# Side-chain swaps in an antibody Fv designed against CyaY

The target was the bacterial iron-sulfur cluster assembly protein CyaY: MDDKEFSALAEAALARIEAALEAAEADIDFELAAGGVLEVEFADGSKIVVNRHGVAREIWVAARSGGFHFRWDGNVWRDTRDNAELMDKLSLLASQQAGAQLILR

Starting Fv, numbered sequentially along each chain: VH: QVQLVQSGAEVKKPGSSVKVSCKASGYTFTNHAISWVRQAPGQGLEYLGIILTLVDYANYNEKFKGRVTITADKSTSTAYMELSSLRSEDTAVYYCARDLNNTGDYSSAFDVWGQGTMVTVSS VL: DVVMTQSPLSLPVTLGQPASISCRSSQSLVGRRRNIYLYWFQQRPGQSPRRLIYKVSNRASGVPDRFSGSGSGTDFTLKISRVEAEDVGVYYCMQIQGFTRTFGQGTKLEIK

In silico complex, binder last:
């Protein structure tokens, strides 16, 4: 995967996550900062940070429970350790920090 | 049509445990969280904790952490609350209530309540 | 943590007259999306609680329009424009913040 292909796929993933967060009604705040870093802040002051890592060709997620890395498998973004799909993992992580069931699609 | 039906009254000795069930019907069980609340005789309402039924994640009022366990069985659409190391001051009516839906919409919070389960702790 | 304080704790009212119940939080209940997660419940004698008002001012389905909620920040009010015999019971406010739910002490409404 070249830089151009990675950048397009990662931009699409971040845009999808942002749209899902906008549609959610939970008590959260989020911002897509310069450099394509998405920061989500929860009612308890905890955060989730979603970032791109160009050298690794990965999407990186930092949550209260730990750090997670995702790679494109040709169809979806997969967690490099347990193979969970990106939006499914984000839904779980966000629910645990929001105090609400959040299904990010 | 939406109902939460709880298990029957219980009489327990100090130091024992109690497990109260809450069976949901009339909606998709995993579309809502379930919360537990108790009320001692002549007293106000006290929040115990919540189960996020879709993601199987529980969170507890700090006062009860370590003594309360809240679980859900998706196959039977039933939530459970277990309170251990019972004391006489745990004598109360225990309620389950339907809580937030899957969009995090707080408009659904506590919209349906179970009938209550009396738990009496006596020697 | 958030403390919810109701006043009065006992409210005798003449039938057909208005009633007003205050709920005060120890800190602002305004959320990150400017929603306020403040609720009112009614518990009639011998019954489970039922929800009257959600998110400050929205009446739950089947709640008569004589019930109204208002407030902002830390101060909230439940009003009954004309008390009826069926309104006897205990009224609770509740707040939600993340996983936390906190009830006020309750206000017992009685007919004089």
């Amino acid at each position: 995967m070249d830089d151009k292909e990675f950048s397009a796929l990662a931009e699409a993933a971040l845009a999808r996550i942002e749209a899902a967060l906008e549609a959610a009604e939970a008590d959260i705040d989020f911002e897509l900062a310069a450099g394509g870093v998405l920061e989500v802040e929860f009612a308890d002051g905890s955060k989730i940070v979603v970032n791109r890592h160009g050298v690794a060709r990965e999407i990186w997620v930092a949550a209260r429970s730990g750090g997670f890395h995702f790679r494109w498998d040709g169809n979806v973004w997969r967690d490099t350790r347990d193979n969970a799909e990106l939006m499914d993992k984000l839904s779980l992580l966000a629910s645990q920090q929001a105090g609400a069931q959040l299904i990010l699609r | 049509q939406v109902q939460l039906v709880q298990s029957g009254a219980e009489v327990k000795k100090p130091g024992s445990s109690v497990k109260v069930s809450c069976k949901a019907s009339g909606y998709t069980f995993t579309n809502h969280a379930i919360s537990w609340v108790r009320q001692a005789p002549g007293q106000g309402l006290e929040y115990l904790g919540i189960i996020l039924t879709l993601v199987d994640y529980a969170n507890y009022n700090e006062k009860f952490k370590g003594r309360v366990t809240i679980t859900a069985d998706k196959s039977t659409s039933t939530a459970y609350m277990e309170l251990s190391s019972l004391r006489s001051e745990d004598t109360a009516v225990y309620y389950c209530a339907r809580d937030l839906n899957n969009t995090g919409d707080y408009s659904s919070a506590f919209d349906v309540w179970g009938q209550g389960t009396m738990v009496t702790v006596s020697s | 943590d958030v403390v919810m304080t109701q006043s009065p704790l006992s409210l005798p009212v003449t039938l057909g007259q208005p009633a007003s119940i205050s709920c005060r939080s120890s800190q602002s209940l305004v959320g990150r999306r400017r929603n306020i997660y403040l609720y009112w419940f009614q518990q009639r004698p011998g019954q489970s609680p039922r929800r009257l008002i959600y998110k400050v001012s929205n009446r739950a389905s089947g709640v008569p329009d004589r019930f109204s909620g208002s407030g902002s920040g830390t101060d909230f009010t439940l009003k009954i424009s004309r008390v009826e015999a069926e309104d006897v019971g205990v009224y609770y406010c509740m707040q939600i913040q993340g996983f936390t739910r906190t009830f006020g002490q309750g206000t017992k409404l009685e007919i004089k």

All structures were predicted, and every verdict on binding was computed from them rather than measured.

## CDR-L3 and the heavy-chain loops

Variant 1 combined heavy Thr30Ser with light Phe99Trp and was predicted to be severely damaging. Originally, the threonine's backbone hydrogen-bonded to target Gln101, and the phenylalanine rested on target Gln96 and Gly99. The altered Fv could not be placed reliably, leaving the cause unclear, and the starting sequence remained the working design.

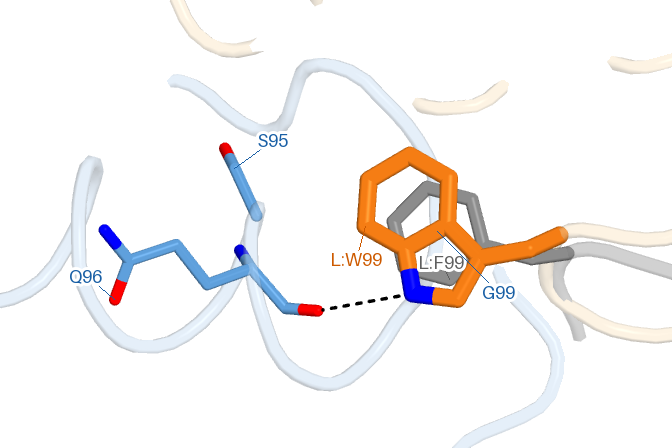
Light Phe99Trp, with the old side chain gray, the new one orange, and target Ser95, Gln96 and Gly99 blue. The close-ups each come from a single predicted structure, whose polar contacts are dashed; the text goes by what most predictions agree on, which may be fewer bonds.

Heavy Leu100Val and light Gly98Leu, in variant 2, were together predicted to be advantageous, and both entered the working design. The valine retained target Ala100 and added Gln101. Where glycine had only grazed the surface, leucine reached target Asp44. Heavy Asn102 also gained a backbone hydrogen bond to target Ile103. Either swap could have been responsible.

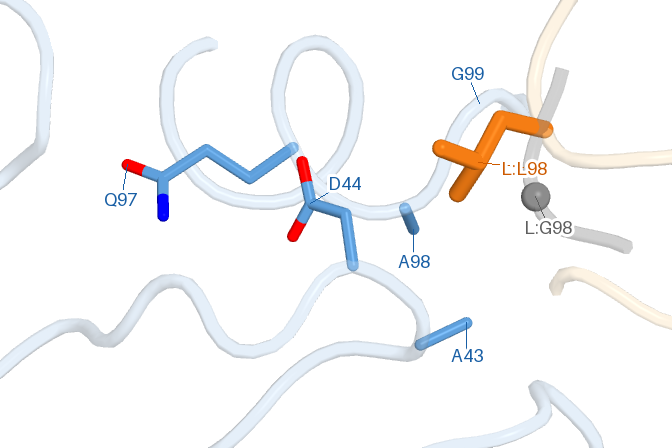
Light Gly98Leu near target Ala43, Asp44 and Ala98.

Variant 3, heavy Gly104Gln with light Leu98Ile, was predicted to be damaging. Glutamine traded glycine's backbone hydrogen bond to target Gln101 for contacts with Ala26, Asp27 and Ala98, while heavy Asn102 lost target Ile103. Isoleucine kept target Asp44 and added Ala98. The new contacts apparently failed to offset the disturbance to CDR-H3.

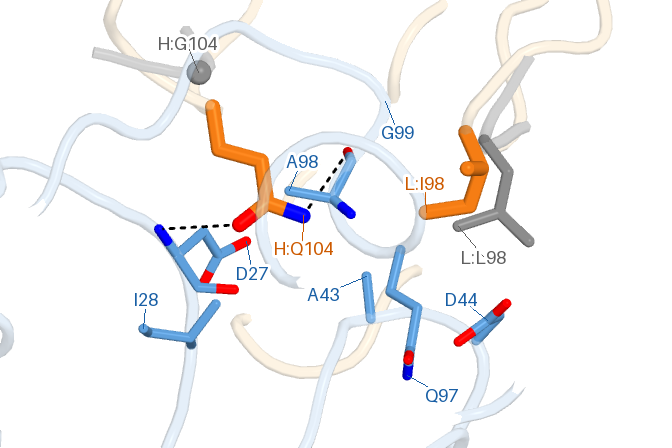
Heavy Gly104Gln and light Leu98Ile near target Asp27, Asp44 and Ala98, with the old binder superimposed on the new pose.

On its own, light Phe99Leu (variant 4) was predicted to be highly damaging. Leucine still met target Gly99 but no longer Gln96, and heavy Leu52 and Val100 lost their packing against target Ala100. A broad aromatic ring probably covered this helix end better than a smaller, branched side chain.

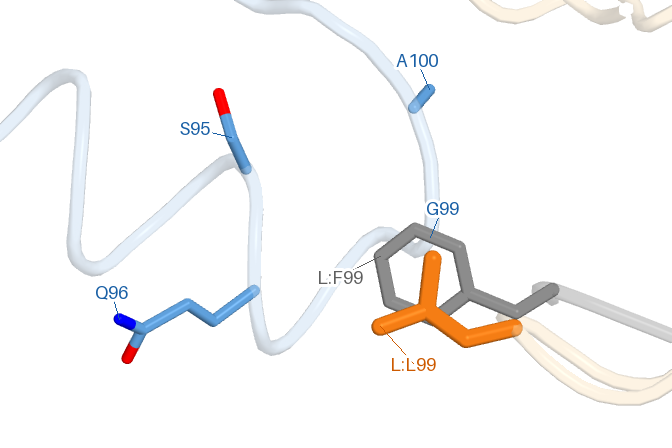
Light Phe99Leu beside target Gln96, Gly99 and Ala100.

## CDR-L1, CDR-H2 and neighbouring loops

Variant 5 introduced light Gly31Ser and Arg33Ser, a pair predicted to be damaging. Light position 31 only brushed target Asp27 with either residue. Arginine had hydrogen-bonded to the backbone of target Ala26 and Ile28, whereas its replacement bonded only to Asp27, suggesting that serine was too short to span this loop.

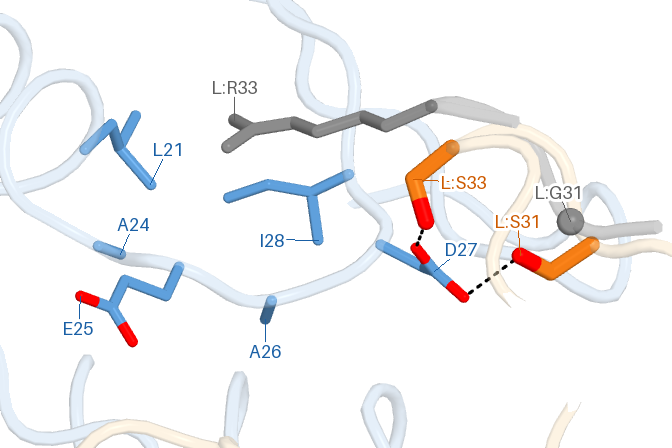
Light Gly31Ser and Arg33Ser near target Ala26, Asp27 and Ile28.

In variant 6, heavy Val55Leu with light Gln97Leu was predicted to be advantageous, and both swaps were carried forward. Heavy Leu55 kept target Leu92 and exchanged Ser91 for Ile103, a plausibly better partner for a nonpolar side chain. Light position 97 made no lasting target contact before or after, although an indirect contribution remained possible.

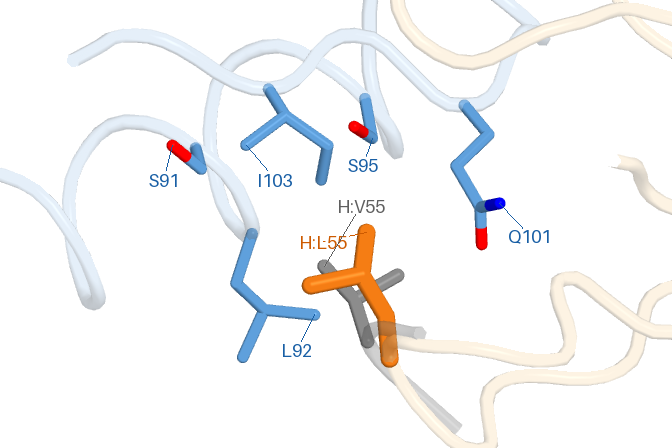
Heavy Val55Leu among target Ser91, Leu92 and Ile103.

## CDR-H3 and the contacts on either side

Heavy Gly104Ala, the sole swap in variant 7, was predicted to be strongly damaging. Alanine touched target Ala26 but gave up the backbone hydrogen bond to Gln101, and heavy Thr103 and Tyr106 also lost contacts. Such a cost for a methyl group suggested that the loop needed glycine's small size or backbone freedom.

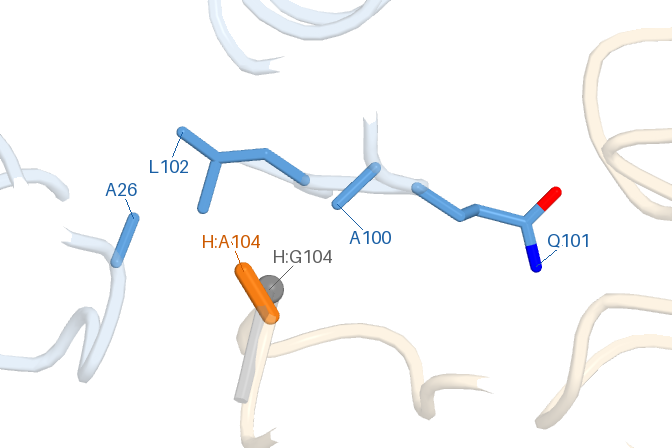
Heavy Gly104Ala near target Ala26, Gln101 and Leu102.

Light Arg32Lys (variant 8) was predicted to be tolerated, with essentially no change, and the working design kept arginine. Lysine preserved the salt bridges to target Asp29 and Glu41, lost the hydrogen bond to the Phe42 backbone and added packing against Ala43. A long, positively charged side chain seemed sufficient at this acidic patch.

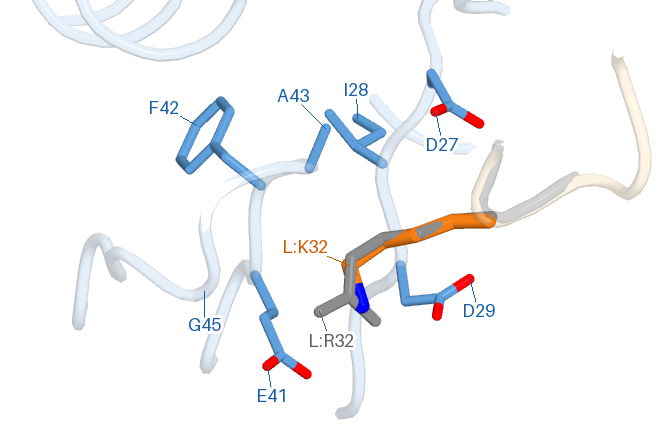
Light Arg32Lys beside target Asp29, Glu41 and Phe42.

Variant 9 paired heavy Gly104Leu with heavy Asp105Ser and was predicted to be very damaging. Leucine lay against target Ala26 and Ala100 through Leu102, but backbone hydrogen bonds from heavy positions 102, 103 and 104 disappeared. Serine removed a negative charge near target Glu25, yet any relief of repulsion was evidently outweighed.

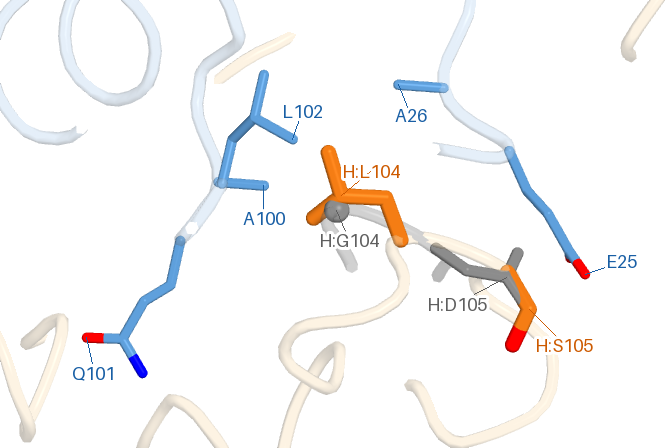
Heavy Gly104Leu and Asp105Ser near target Glu25, Ala26 and Gln101.

Heavy Leu52Thr and light Arg32Ser made up variant 10, which was predicted to be severely damaging. Threonine kept target Gln101 but lost Ala100. Serine forfeited arginine's salt bridges to target Asp29 and Glu41, along with its hydrogen bonds and packing. Losing the charge was a plausible cause, though the swaps were not separated.

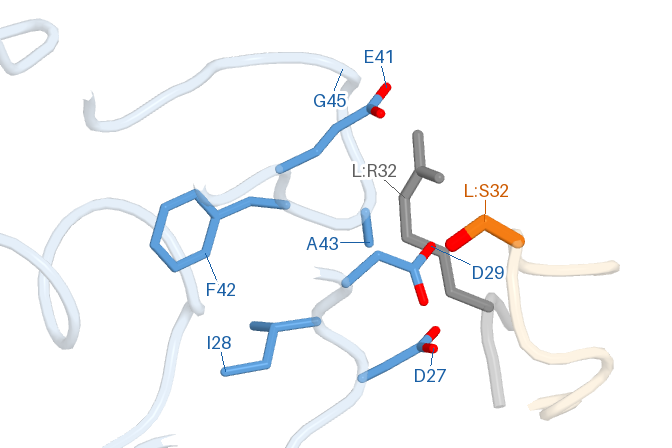
Light Arg32Ser near target Asp27, Asp29 and Glu41.

For variant 11, heavy Leu52Pro plus light Arg33Lys, the predicted effect was highly damaging. Leucine had contacted target Ala100 and Gln101, and arginine had bonded to the backbone of target Ala24, Ala26 and Ile28. No dependable arrangement of the complex emerged, so distortion by proline and poorer hydrogen bonding by lysine remained conjectures.

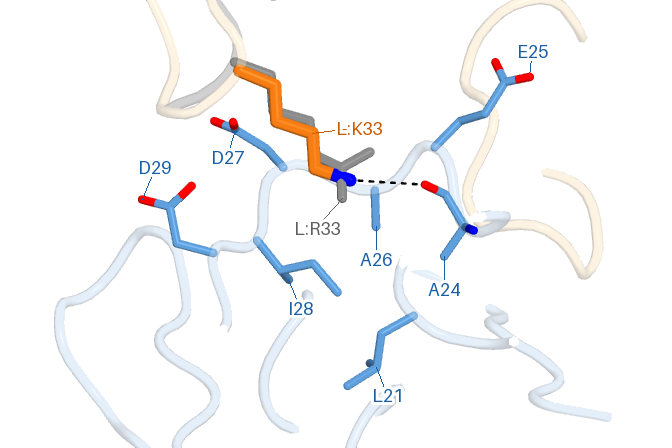
Light Arg33Lys beside target Ala24, Ala26 and Ile28.

Variant 12, the reversion heavy Val100Leu, was predicted to be advantageous and became the working design. Leucine touched target Ala100 less than valine had, while heavy Leu55 gained packing against target Gln101 and light Leu98 against target Ala43. Heavy Gly104 and Tyr106 lost hydrogen bonds, so the contacts did not clearly explain the gain. The result suggested that light Gly98Leu had been the useful swap in variant 2.

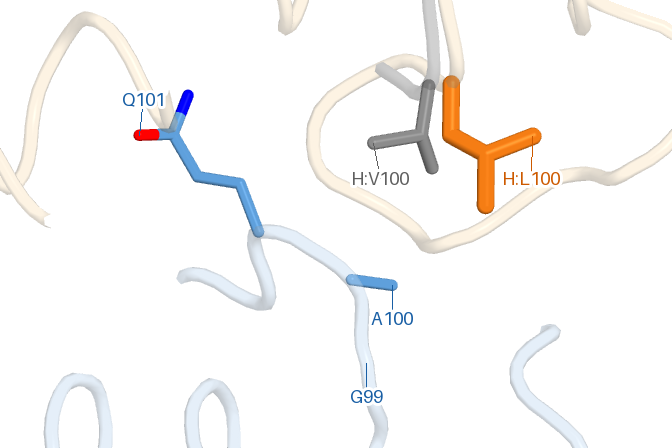
Heavy Val100Leu near target Gly99, Ala100 and Gln101.

## The loops facing the target's Glu25 and Gln101 segments

Combining heavy Leu55Lys and light Phe99Gly in variant 13 was predicted to be strongly damaging. The swaps put a charge where leucine had met target Leu92 and Ile103, and removed the ring that had covered target Gln96 and Gly99. Either might have hurt, but the modelled complex was too uncertain to reveal new contacts.

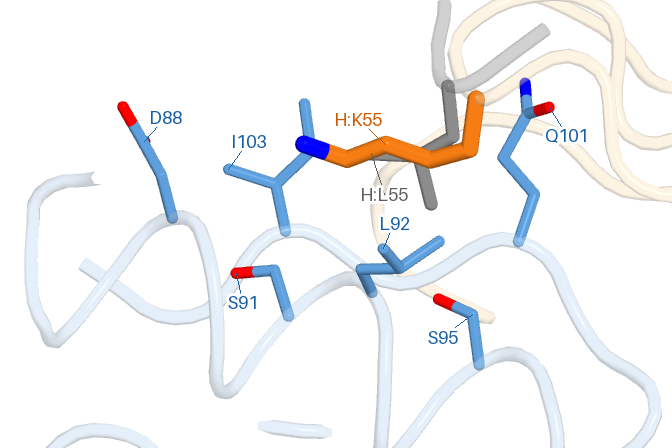
Heavy Leu55Lys near target Leu92, Gln101 and Ile103.

Variant 14 carried heavy Gly104Asn and Tyr106Met and was predicted to be very damaging. Asparagine settled against target Ala100 and Leu102, while methionine lost even tyrosine's faint contacts. Heavy Asn102 and Thr103 lost their backbone pairing with target Ile103, Glu25 and Ala26, consistent with a displaced loop.

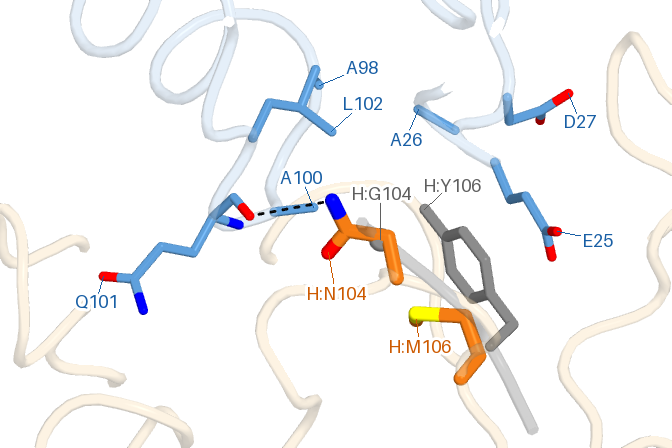
Heavy Gly104Asn and Tyr106Met near target Ala26, Ala100 and Leu102.

Heavy Ser108Tyr with light Ile96Leu (variant 15) was predicted to be advantageous, and both joined the working design. Neither position consistently touched the target before or after. Heavy Tyr106, however, gained packing against target Asp27 and a hydrogen bond to its backbone, so the pair may have helped by repositioning CDR-H3.

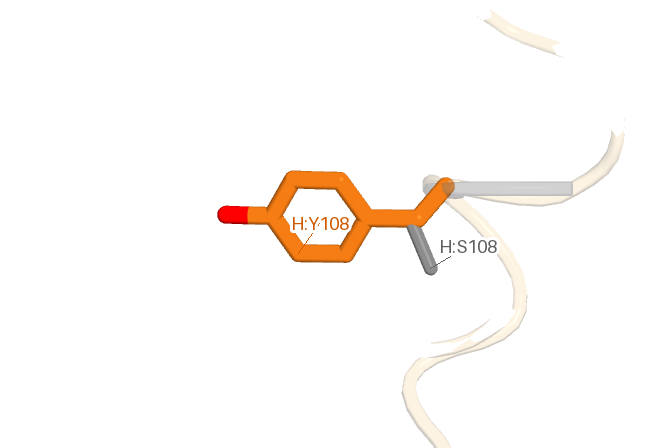
Heavy Ser108Tyr, with no target residue near enough to draw.

In variant 16, heavy Gly104Lys and light Gly31Tyr were jointly predicted to be severely damaging. Both glycines had only skimmed the target, whereas lysine reached target Ala24 and Glu25, and tyrosine reached Phe42 and Ala43. Heavy Asn102 and Thr103 again lost backbone hydrogen bonds, which probably mattered more than the added packing.

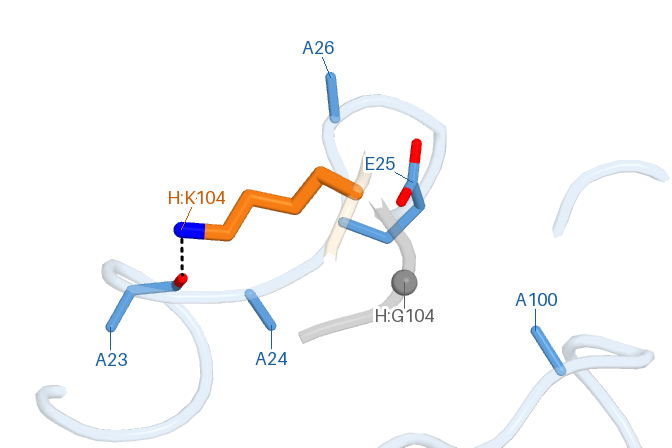
Heavy Gly104Lys beside target Ala24, Glu25 and Ala26.

## The whole interface

Variant 15 was the best design, with predicted binding far better than the start. It carried heavy Val55Leu and Ser108Tyr, and light Ile96Leu, Gln97Leu and Gly98Leu.

Final sequence: VH: QVQLVQSGAEVKKPGSSVKVSCKASGYTFTNHAISWVRQAPGQGLEYLGIILTLLDYANYNEKFKGRVTITADKSTSTAYMELSSLRSEDTAVYYCARDLNNTGDYSYAFDVWGQGTMVTVSS VL: DVVMTQSPLSLPVTLGQPASISCRSSQSLVGRRRNIYLYWFQQRPGQSPRRLIYKVSNRASGVPDRFSGSGSGTDFTLKISRVEAEDVGVYYCMQLLLFTRTFGQGTKLEIK

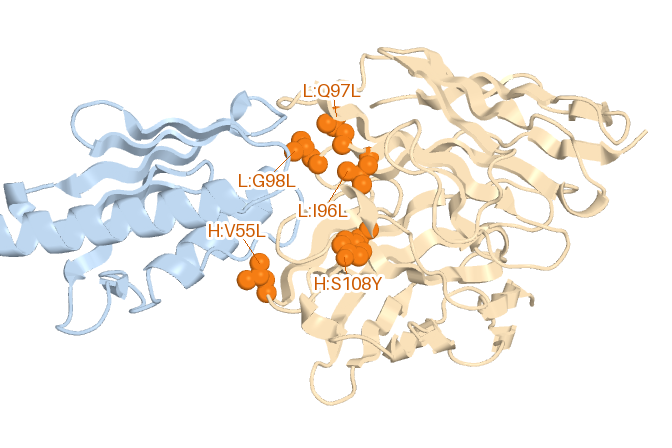
The final complex, with the target pale blue, the binder pale orange and side chains differing from the start as orange spheres.

On the heavy chain, the predictions favored backbone hydrogen bonds from Thr30 and CDR-H2 to target Gln101, and from Asn102 and Thr103 to target Ile103, Glu25 and Ala26. They favored glycine at heavy 104, where every replacement tried accompanied a decline, and leucine over valine at heavy 100.

On the light chain, they favored a long cation at 32 for target Asp29 and Glu41, and phenylalanine at 99 against target Gln96 and Gly99. Paired swaps gave less direct support to arginine at light 33 for the target's loop backbone, leucines at heavy 52, heavy 55 and light 98 for packing, and heavy Tyr108 with light Leu96 and Leu97 away from the contact surface. The predictions argued against shortening the CDR-L1 arginines to serine, shrinking light Phe99, or adding bulk at the expense of CDR-H3 backbone pairing.